# Fitting a nanobody to a DUF2218 protein

A tryptophan, carried on a loop beside a mostly helical surface, is the most distinctive residue of this binding site. The target is a DUF2218 domain-containing protein from Leeia, possibly just one domain of it, and the binder is a nanobody. Every structure and effect described here is computed, not measured.

Target sequence: MTIMLQSEAIVQTSEASRLLFKLCKHFARKIDVQFDERQARACFPWGGCHMQATAEDLVFRCQASSEDNLQQLQTVLQAHLELLTRKVPLTCCWSQPLDLS

Starting nanobody: EVQLVESGGGQVETGGSLRLSCQASGSISSALAMAWFRQRPGKEREFVATILIRRDTKTYGSSVKGRFTISRDNAKSTVYLQMNSLKPEDTAVYYCYALYGIVPSWGQGTQVTVSS

Predicted starting complex, target first:
């Protein structure tokens, strides 16, 4: 594979560590996820996602071999984040895909 | 396992409109997301539109934004893609996508052909 696309979203939240943990516990039921309270590495069928939680931000950094695969990964993350946010949905603003090849 | 059946494709002239439908075998109100992707001749499959079901959050690919609208009818378990101001570049097989967990379900596709 010679094509690798990357996209990043930074989500401002004071609950970043809690959300990271909940997402990863859910994903670990179906995919390989290594995580702690501050960061995670998840291996989806369509690509990989590194996640980082700070006091104020939850950061997703996704990599995939095609725009189709990248969008599928982004959709899974966005849908689950919306499911986990109770009062005000957190919106992911994804950076334009960057070709890392 | 949810099955998805697309319909509404066909041939239309540049500038015309079509409405695609995707009927799901189960309730779409319990889905996390529904979406449309397309595969143009000789190209990789690409994103067209997504609707996140819980809050009706809609996202569009840059090449279709302002021309295409995704919507749903929960009572009919159906998702729609209204395609306006069609261009020859919109010629593709359009696929329905449903996400209930982590692994999505895909439809078989419906052909849209936009003639000059």

Numbering runs sequentially along each chain, not by an antibody scheme. The nanobody meets the target with its three binding loops, CDR1 to CDR3, and with framework residues. Each mutant is built from the current lead, initially the starting nanobody, and compared with it.

## 1. Thr57 to His and Pro104 to Thr

In CDR2, Thr57 hydrogen-bonds to the target's Glu82. In CDR3, Pro104 rests on that tryptophan, the target's Trp46. The double mutant is predicted to engage the target less strongly than the current lead, which stays.

Thr104 still meets Trp46, but His57 loses the hydrogen bond and only grazes the target's Thr91. The missing bond may matter, though either replacement could be responsible.

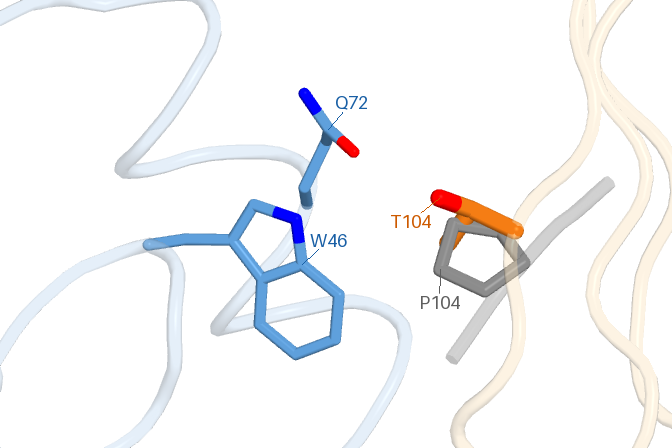
Pro104 to Thr beside Trp46 and Gln72, with the old side chain gray, the new one orange and target residues blue. Throughout, dashed lines are the polar contacts of just the one model drawn; some don't hold up in repeat predictions, and the text doesn't count them.

## 2. Met34 to Leu and Arg55 to Trp

Met34 in CDR1 has no steady target contact. Arg55 in CDR2 hydrogen-bonds to the target backbone at Glu82, Thr85 and Arg86, and leans on Pro89. The prediction classes this mutant as affinity-enhancing, and it becomes the current lead.

Leu34 also stays clear of the target. Trp55 lies along the target's Glu82 and Arg86 through Pro89, hydrogen-bonding to Thr85 and the Glu82 backbone. Nonpolar packing plausibly suits this stretch, although Leu34 may contribute indirectly.

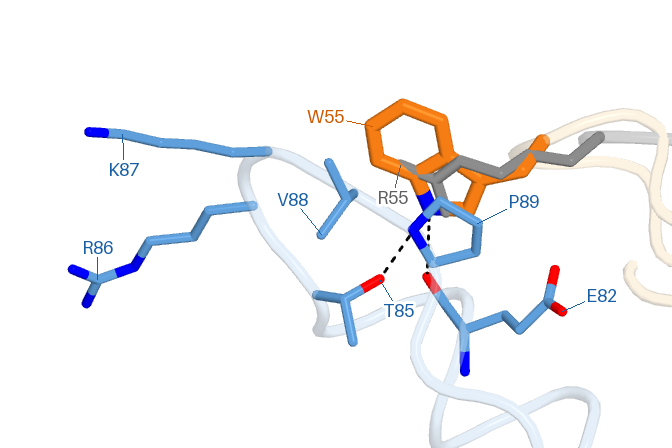
Arg55 to Trp with the target's Glu82 and Thr85 through Pro89.

## 3. Gly101 to Asp

Gly101 in CDR3 has no side chain and only brushes the target's His80. According to the prediction, aspartate makes the binder better at holding the target, so it is carried forward.

Asp101 forms a salt bridge with the target's Lys30 and hydrogen bonds with His26 and His80. The likely explanation is that a carboxylate supplies the negative charge and hydrogen-bond acceptors that this cluster can use.

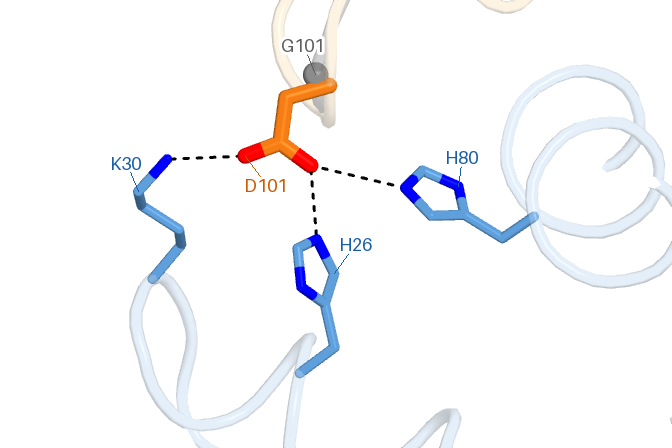
Gly101 to Asp among the target's His26, Lys30 and His80.

## 4. Thr57 to His and Asp101 to Ala

Thr57 bonds to the target's Glu82, while Asp101 pairs with His26, Lys30 and His80. This mutant is expected to bind less strongly than the current lead and is set aside.

His57 keeps a hydrogen bond to Glu82 this time, but Ala101 hardly reaches His80. Removing the carboxylate is the likely cost, consistent with mutant 3, though histidine may share the blame.

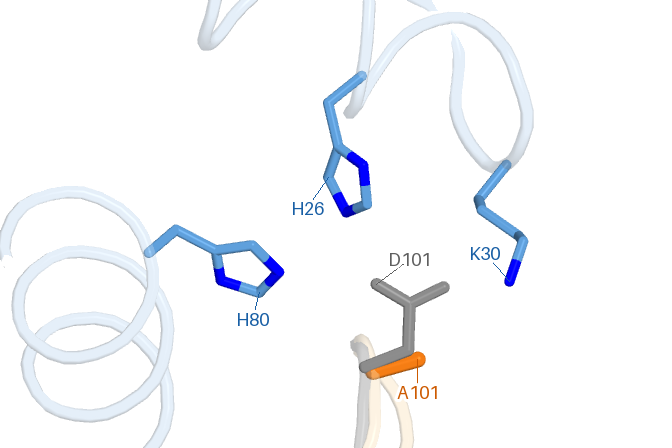
Asp101 to Ala near the target's His26, Lys30 and His80.

## 5. Leu52 to Ile and Trp55 to Leu

Leu52 in CDR2 sits against Gln78, Ala79 and Glu82 on a target helix, and Trp55 covers Glu82 and Thr85 through Pro89. The pair is predicted to be affinity-enhancing, and both replacements enter the current lead.

Ile52 keeps the same partners. Leu55 packs against Glu82, Thr85 and Pro89 without tryptophan's hydrogen bonds, while framework Phe37 gains contact with the target's Gln71 and Gln72. Compact side chains may let the binder seat better, but neither replacement can take the credit alone.

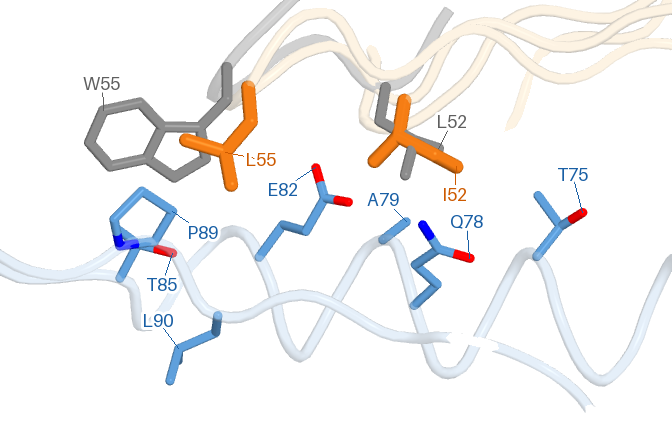
Trp55 to Leu and Leu52 to Ile with the target's Gln78, Ala79, Glu82, Thr85 and Pro89.

## 6. Ile102 to Trp

Ile102 in CDR3 nestles against the target's Phe27, Lys30 and Trp46. In the model, tryptophan makes the binder far worse at holding the target, and isoleucine stays.

Trp102 reaches the target's Ile31 and Phe44 but leaves Trp46, and neighboring Asp101 loses its bond to His26. The large ring probably fits only by displacing the loop.

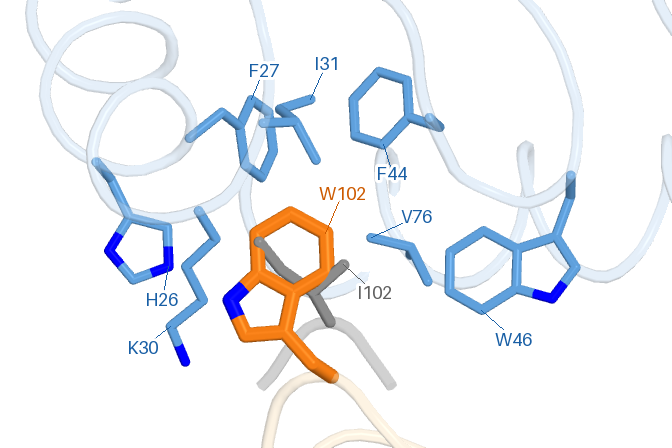
Ile102 to Trp among the target's Phe27, Lys30, Ile31, Phe44 and Trp46.

## 7. Ile52 to Leu and Arg54 to Tyr

Ile52 contacts the target's Gln78, Ala79 and Glu82. Arg54, also in CDR2, lies on Glu82 and Leu83 and hydrogen-bonds to the backbone of Leu83 and Thr85. Predicted engagement is weaker than for the current lead, so neither replacement is kept.

Leu52 has the same partners, whereas Tyr54 contacts only the target's Arg86. Arginine suits the exposed backbone carbonyls at a helix end, and losing those bonds is a plausible cost.

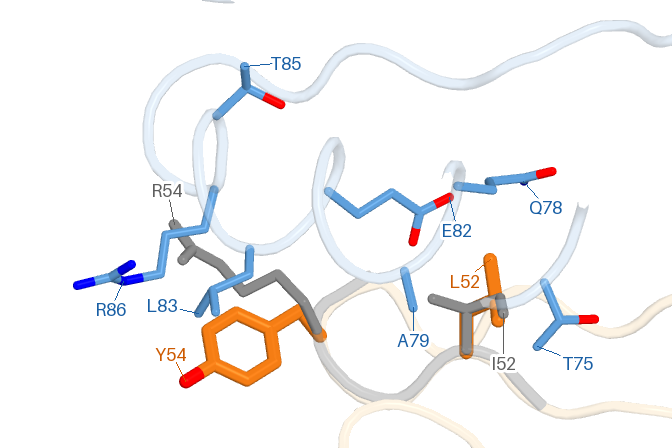
Ile52 to Leu and Arg54 to Tyr with the target's Gln78, Ala79, Glu82, Leu83, Thr85 and Arg86.

## 8. Thr57 to Asp

Thr57 offers a neutral hydroxyl to the target's Glu82. The computed effect of aspartate is affinity-reducing, and threonine remains.

Asp57 hydrogen-bonds to the target's Gln78 instead, leaving its negative charge close to Glu82. Repulsion probably adds to the loss of the original bond.

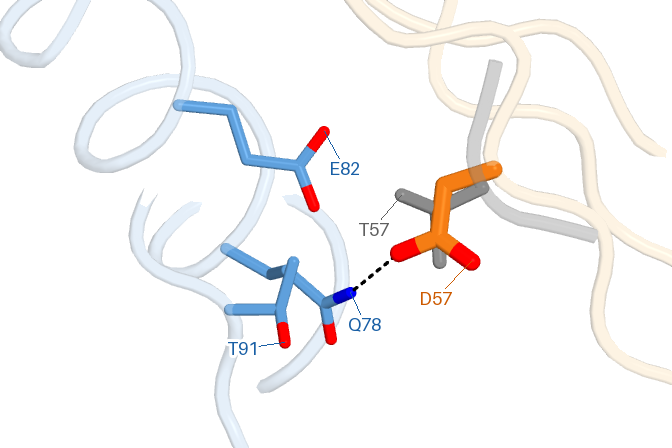
Thr57 to Asp near the target's Gln78, Glu82 and Thr91.

## 9. Ile52 to Leu and Pro104 to Ala

Ile52 lies on the target's Gln78, Ala79 and Glu82, and Pro104 on Trp46. According to the prediction, these replacements leave the binder much worse at holding the target. Both are dropped.

Leu52 again preserves the contacts, but Ala104 only skims the target's Trp46 and Gln72. Proline both stiffens a loop and stacks well on aromatic rings, so its removal is the likelier cause, although it is not tested alone.

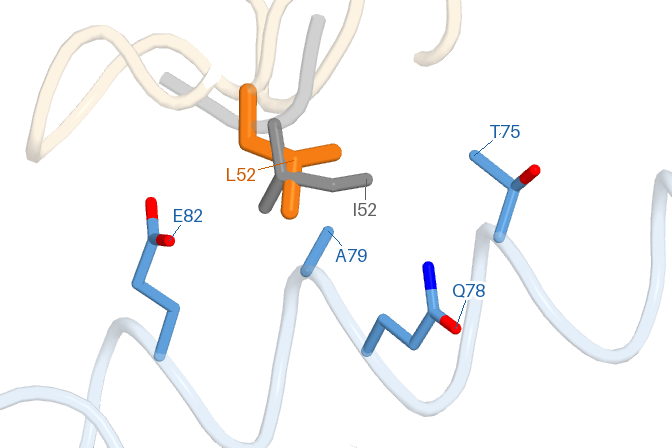
Ile52 to Leu beside the target's Thr75, Gln78, Ala79 and Glu82.

## 10. Ile52 to Arg

Ile52 covers the target's small Ala79, along with Gln78 and Glu82. The arginine mutant is modelled as binding less strongly, so the current lead stands.

Arg52 gains a salt bridge with Glu82 but leaves Ala79, and the binder's Arg54 loses its packing on Glu82 and its bond to the Thr85 backbone. The new charge pair apparently does not repay the disruption.

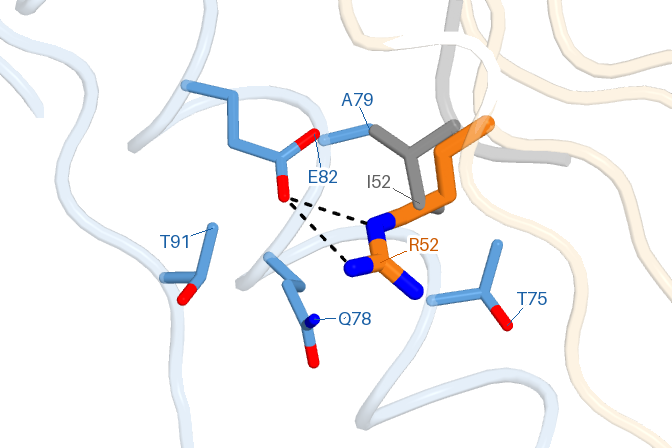
Ile52 to Arg beside the target's Gln78, Ala79 and Glu82.

## 11. Leu55 to Asn

Leu55 rests on the target's Glu82, Thr85 and Pro89. Asparagine, similar in size but polar, is predicted to be affinity-reducing and is not kept.

Asn55 hydrogen-bonds to Glu82 and still touches Pro89, but no longer packs on Glu82 or Thr85. Nonpolar coverage seems more valuable here than an added hydrogen bond.

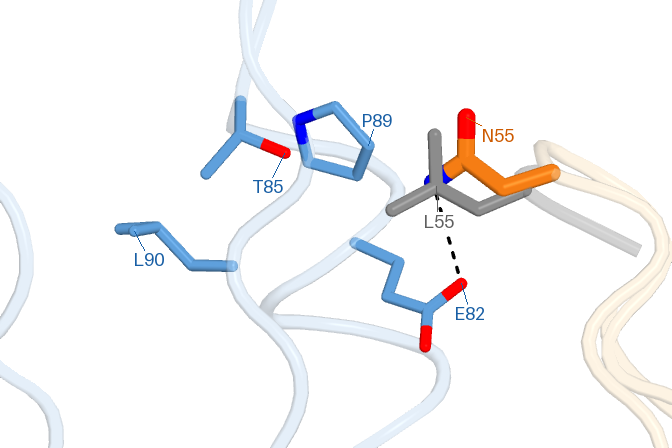
Leu55 to Asn near the target's Glu82, Thr85 and Pro89.

## 12. Ile102 to Phe

Ile102 occupies the space beside the target's Phe27, Lys30 and Trp46. With phenylalanine, the predicted hold on the target is far worse, and the current lead is unchanged.

The mutant cannot be placed reliably, so its contacts offer no explanation. Taken with mutant 6, the result suggests that this space poorly accommodates aromatic rings.

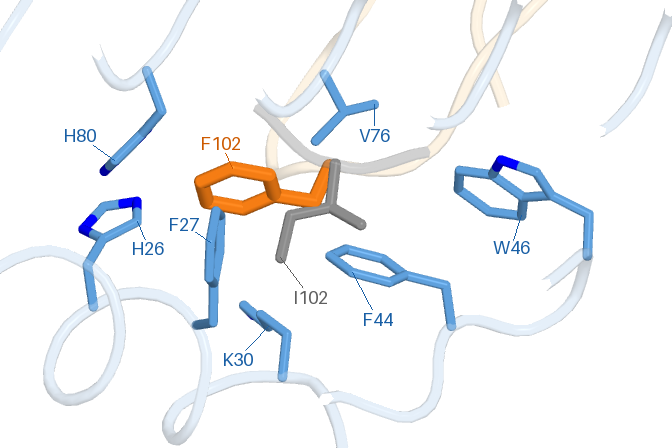
Ile102 to Phe with the target's Phe27, Lys30, Phe44 and Trp46.

## 13. Ile52 to Thr and Asp101 to Trp

Ile52 packs against the target's Gln78, Ala79 and Glu82. Asp101 bonds to His26, pairs with Lys30 and reaches His80 through its own backbone. This mutant is expected to engage the target far less strongly and is discarded.

Thr52 hydrogen-bonds to Glu82 but gives up Gln78 and Ala79. Trp101 keeps the histidine bonds and lies against the target's His26, Arg29 and Lys30, yet cannot form a salt bridge. Both losses may contribute.

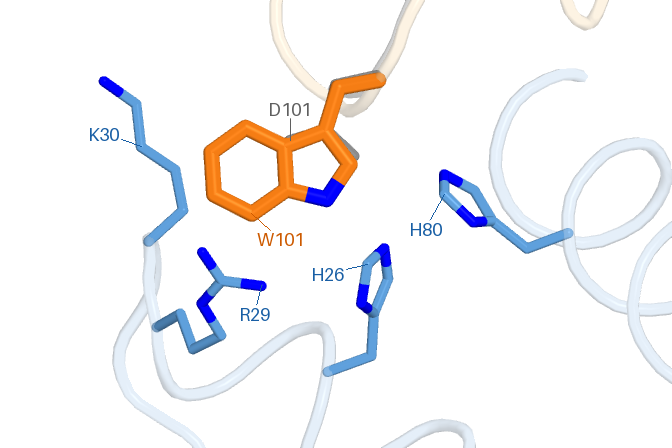
Asp101 to Trp among the target's His26, Arg29, Lys30 and His80.

## 14. Leu32 to Lys and Leu55 to Phe

Leu32 in CDR1 contacts the target's His80 and Leu83, while Leu55 contacts Glu82, Thr85 and Pro89. The prediction classes the pair as affinity-reducing, and both leucines stay.

Lys32 adds hydrogen bonds to the target's His26 and His80, and Phe55 extends to Lys87 and Val88. However, the binder's Ile102 parts from Trp46. That loss, or the cost of partly burying a lysine, may outweigh the additions.

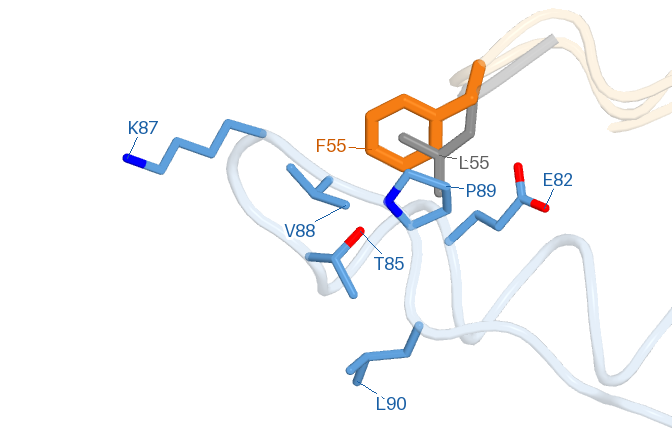
Leu55 to Phe along the target's Glu82, Thr85, Lys87, Val88 and Pro89.

## 15. Leu32 to Trp and Leu99 to Phe

Leu32 meets the target's His80 and Leu83, and Leu99 in CDR3 meets Thr75 and Val76. The model finds this mutant much worse at holding the target, so neither replacement survives.

No dependable binding arrangement emerges. Enlarging both side chains against one helix may cause crowding, but no contacts are available to confirm it.

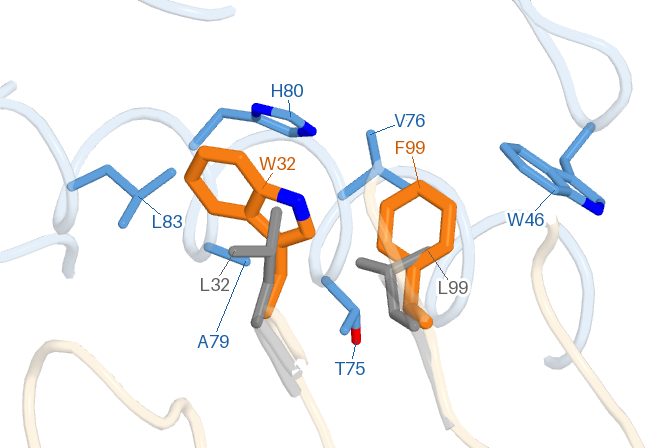
Leu32 to Trp and Leu99 to Phe, overlaid on the current lead's pose, with the target's Thr75, Val76, His80 and Leu83.

## 16. Leu99 to Ile and Pro104 to Phe

Leu99 lies on the target's Thr75 and Val76, and Pro104 on Trp46. The mutant is predicted to bind far less strongly than the current lead, which is retained.

Its position on the target is again uncertain. Different branching at 99, or added bulk and lost rigidity at 104, could each disturb CDR3.

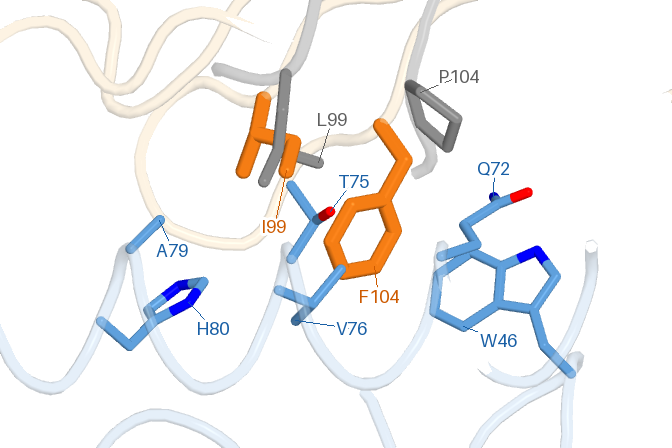
Leu99 to Ile and Pro104 to Phe with the target's Trp46, Gln72, Thr75 and Val76.

## 17. Leu32 to Phe

Leu32 sits against the target's His80 and Leu83. Phenylalanine is computed to be strongly affinity-reducing and is rejected.

Phe32 keeps both partners, but the binder shifts. Its Arg54 loses the bond to the target's Thr85 backbone, Tyr97 leaves Thr75, and Ile102 leaves Trp46. The ring seems to act as a wedge, with effects across the interface.

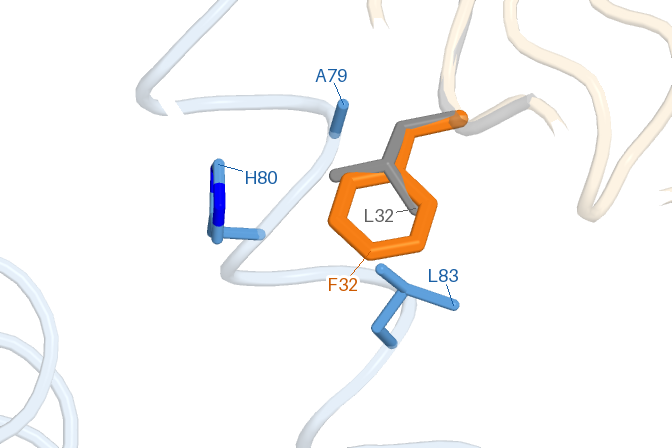
Leu32 to Phe beside the target's Ala79, His80 and Leu83.

## 18. Arg54 to Tyr and Tyr97 to Ser

Arg54 bonds to the target backbone at Leu83 and Thr85, and Tyr97 in CDR3 rests on Thr75. According to the prediction, these replacements make the binder worse at holding the target, and they are not adopted.

Tyr54 turns to the target's Arg86 and Pro89, while Ser97 makes no lasting contact. The binder's Ile52 and Thr57 both lose Glu82. CDR2 appears to loosen, though the two effects cannot be separated.

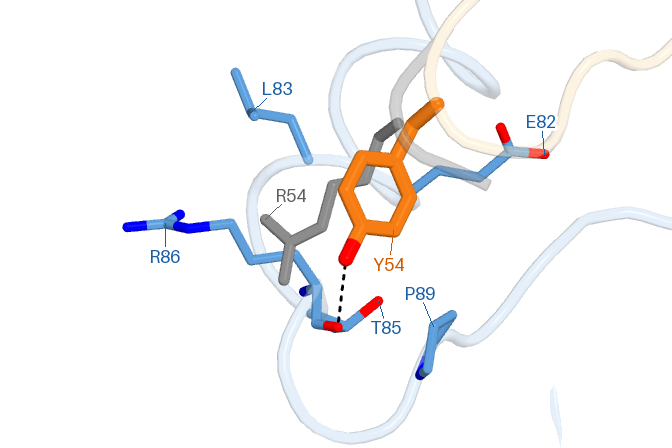
Arg54 to Tyr with the target's Glu82, Leu83, Thr85, Arg86 and Pro89.

## What this target wants

The best design is mutant 5, which carries Met34 to Leu, Leu52 to Ile, Arg55 to Leu and Gly101 to Asp. It is predicted to bind far better than the starting nanobody, with a confidently modelled interface.

Final nanobody: EVQLVESGGGQVETGGSLRLSCQASGSISSALALAWFRQRPGKEREFVATIIIRLDTKTYGSSVKGRFTISRDNAKSTVYLQMNSLKPEDTAVYYCYALYDIVPSWGQGTQVTVSS

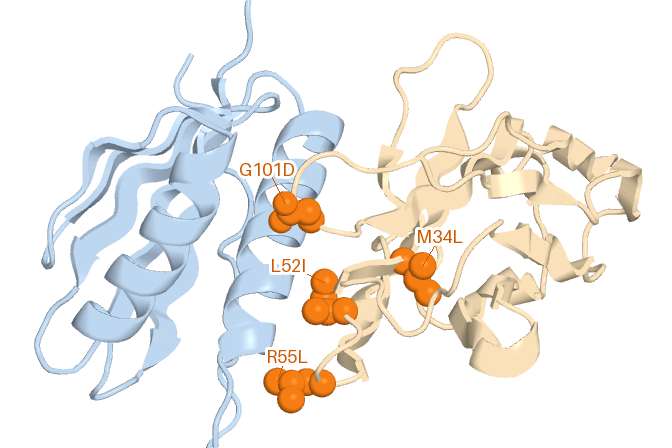
The final complex, with the target pale blue, the binder pale orange and side chains that differ from the start as orange spheres.

In CDR3, the predictions favor aspartate at 101, facing the target's His26, Lys30 and His80. Beside it they favor isoleucine at 102 against Phe27, Lys30 and Trp46. Proline at 104, also on Trp46, and Tyr97 and Leu99, against Thr75 and Val76, look worth keeping, though they are changed only in double mutants.

Around the target's Glu82, the predictions favor compact nonpolar side chains at binder positions 52 and 55, a small neutral hydrogen-bond donor at 57 and, more tentatively, arginine at 54 for the target backbone. Leucine at 32 suits the target's His80 and Leu83. Framework residues Phe37, Arg45, Phe47 and Trp106 meet the target's Asp68, Gln71 and Gln72, but their preferences are untested.

The predictions argue against aromatic rings at binder positions 32 and 102, negative charge at 57, and trading nonpolar packing at 52 or 55 for a polar contact.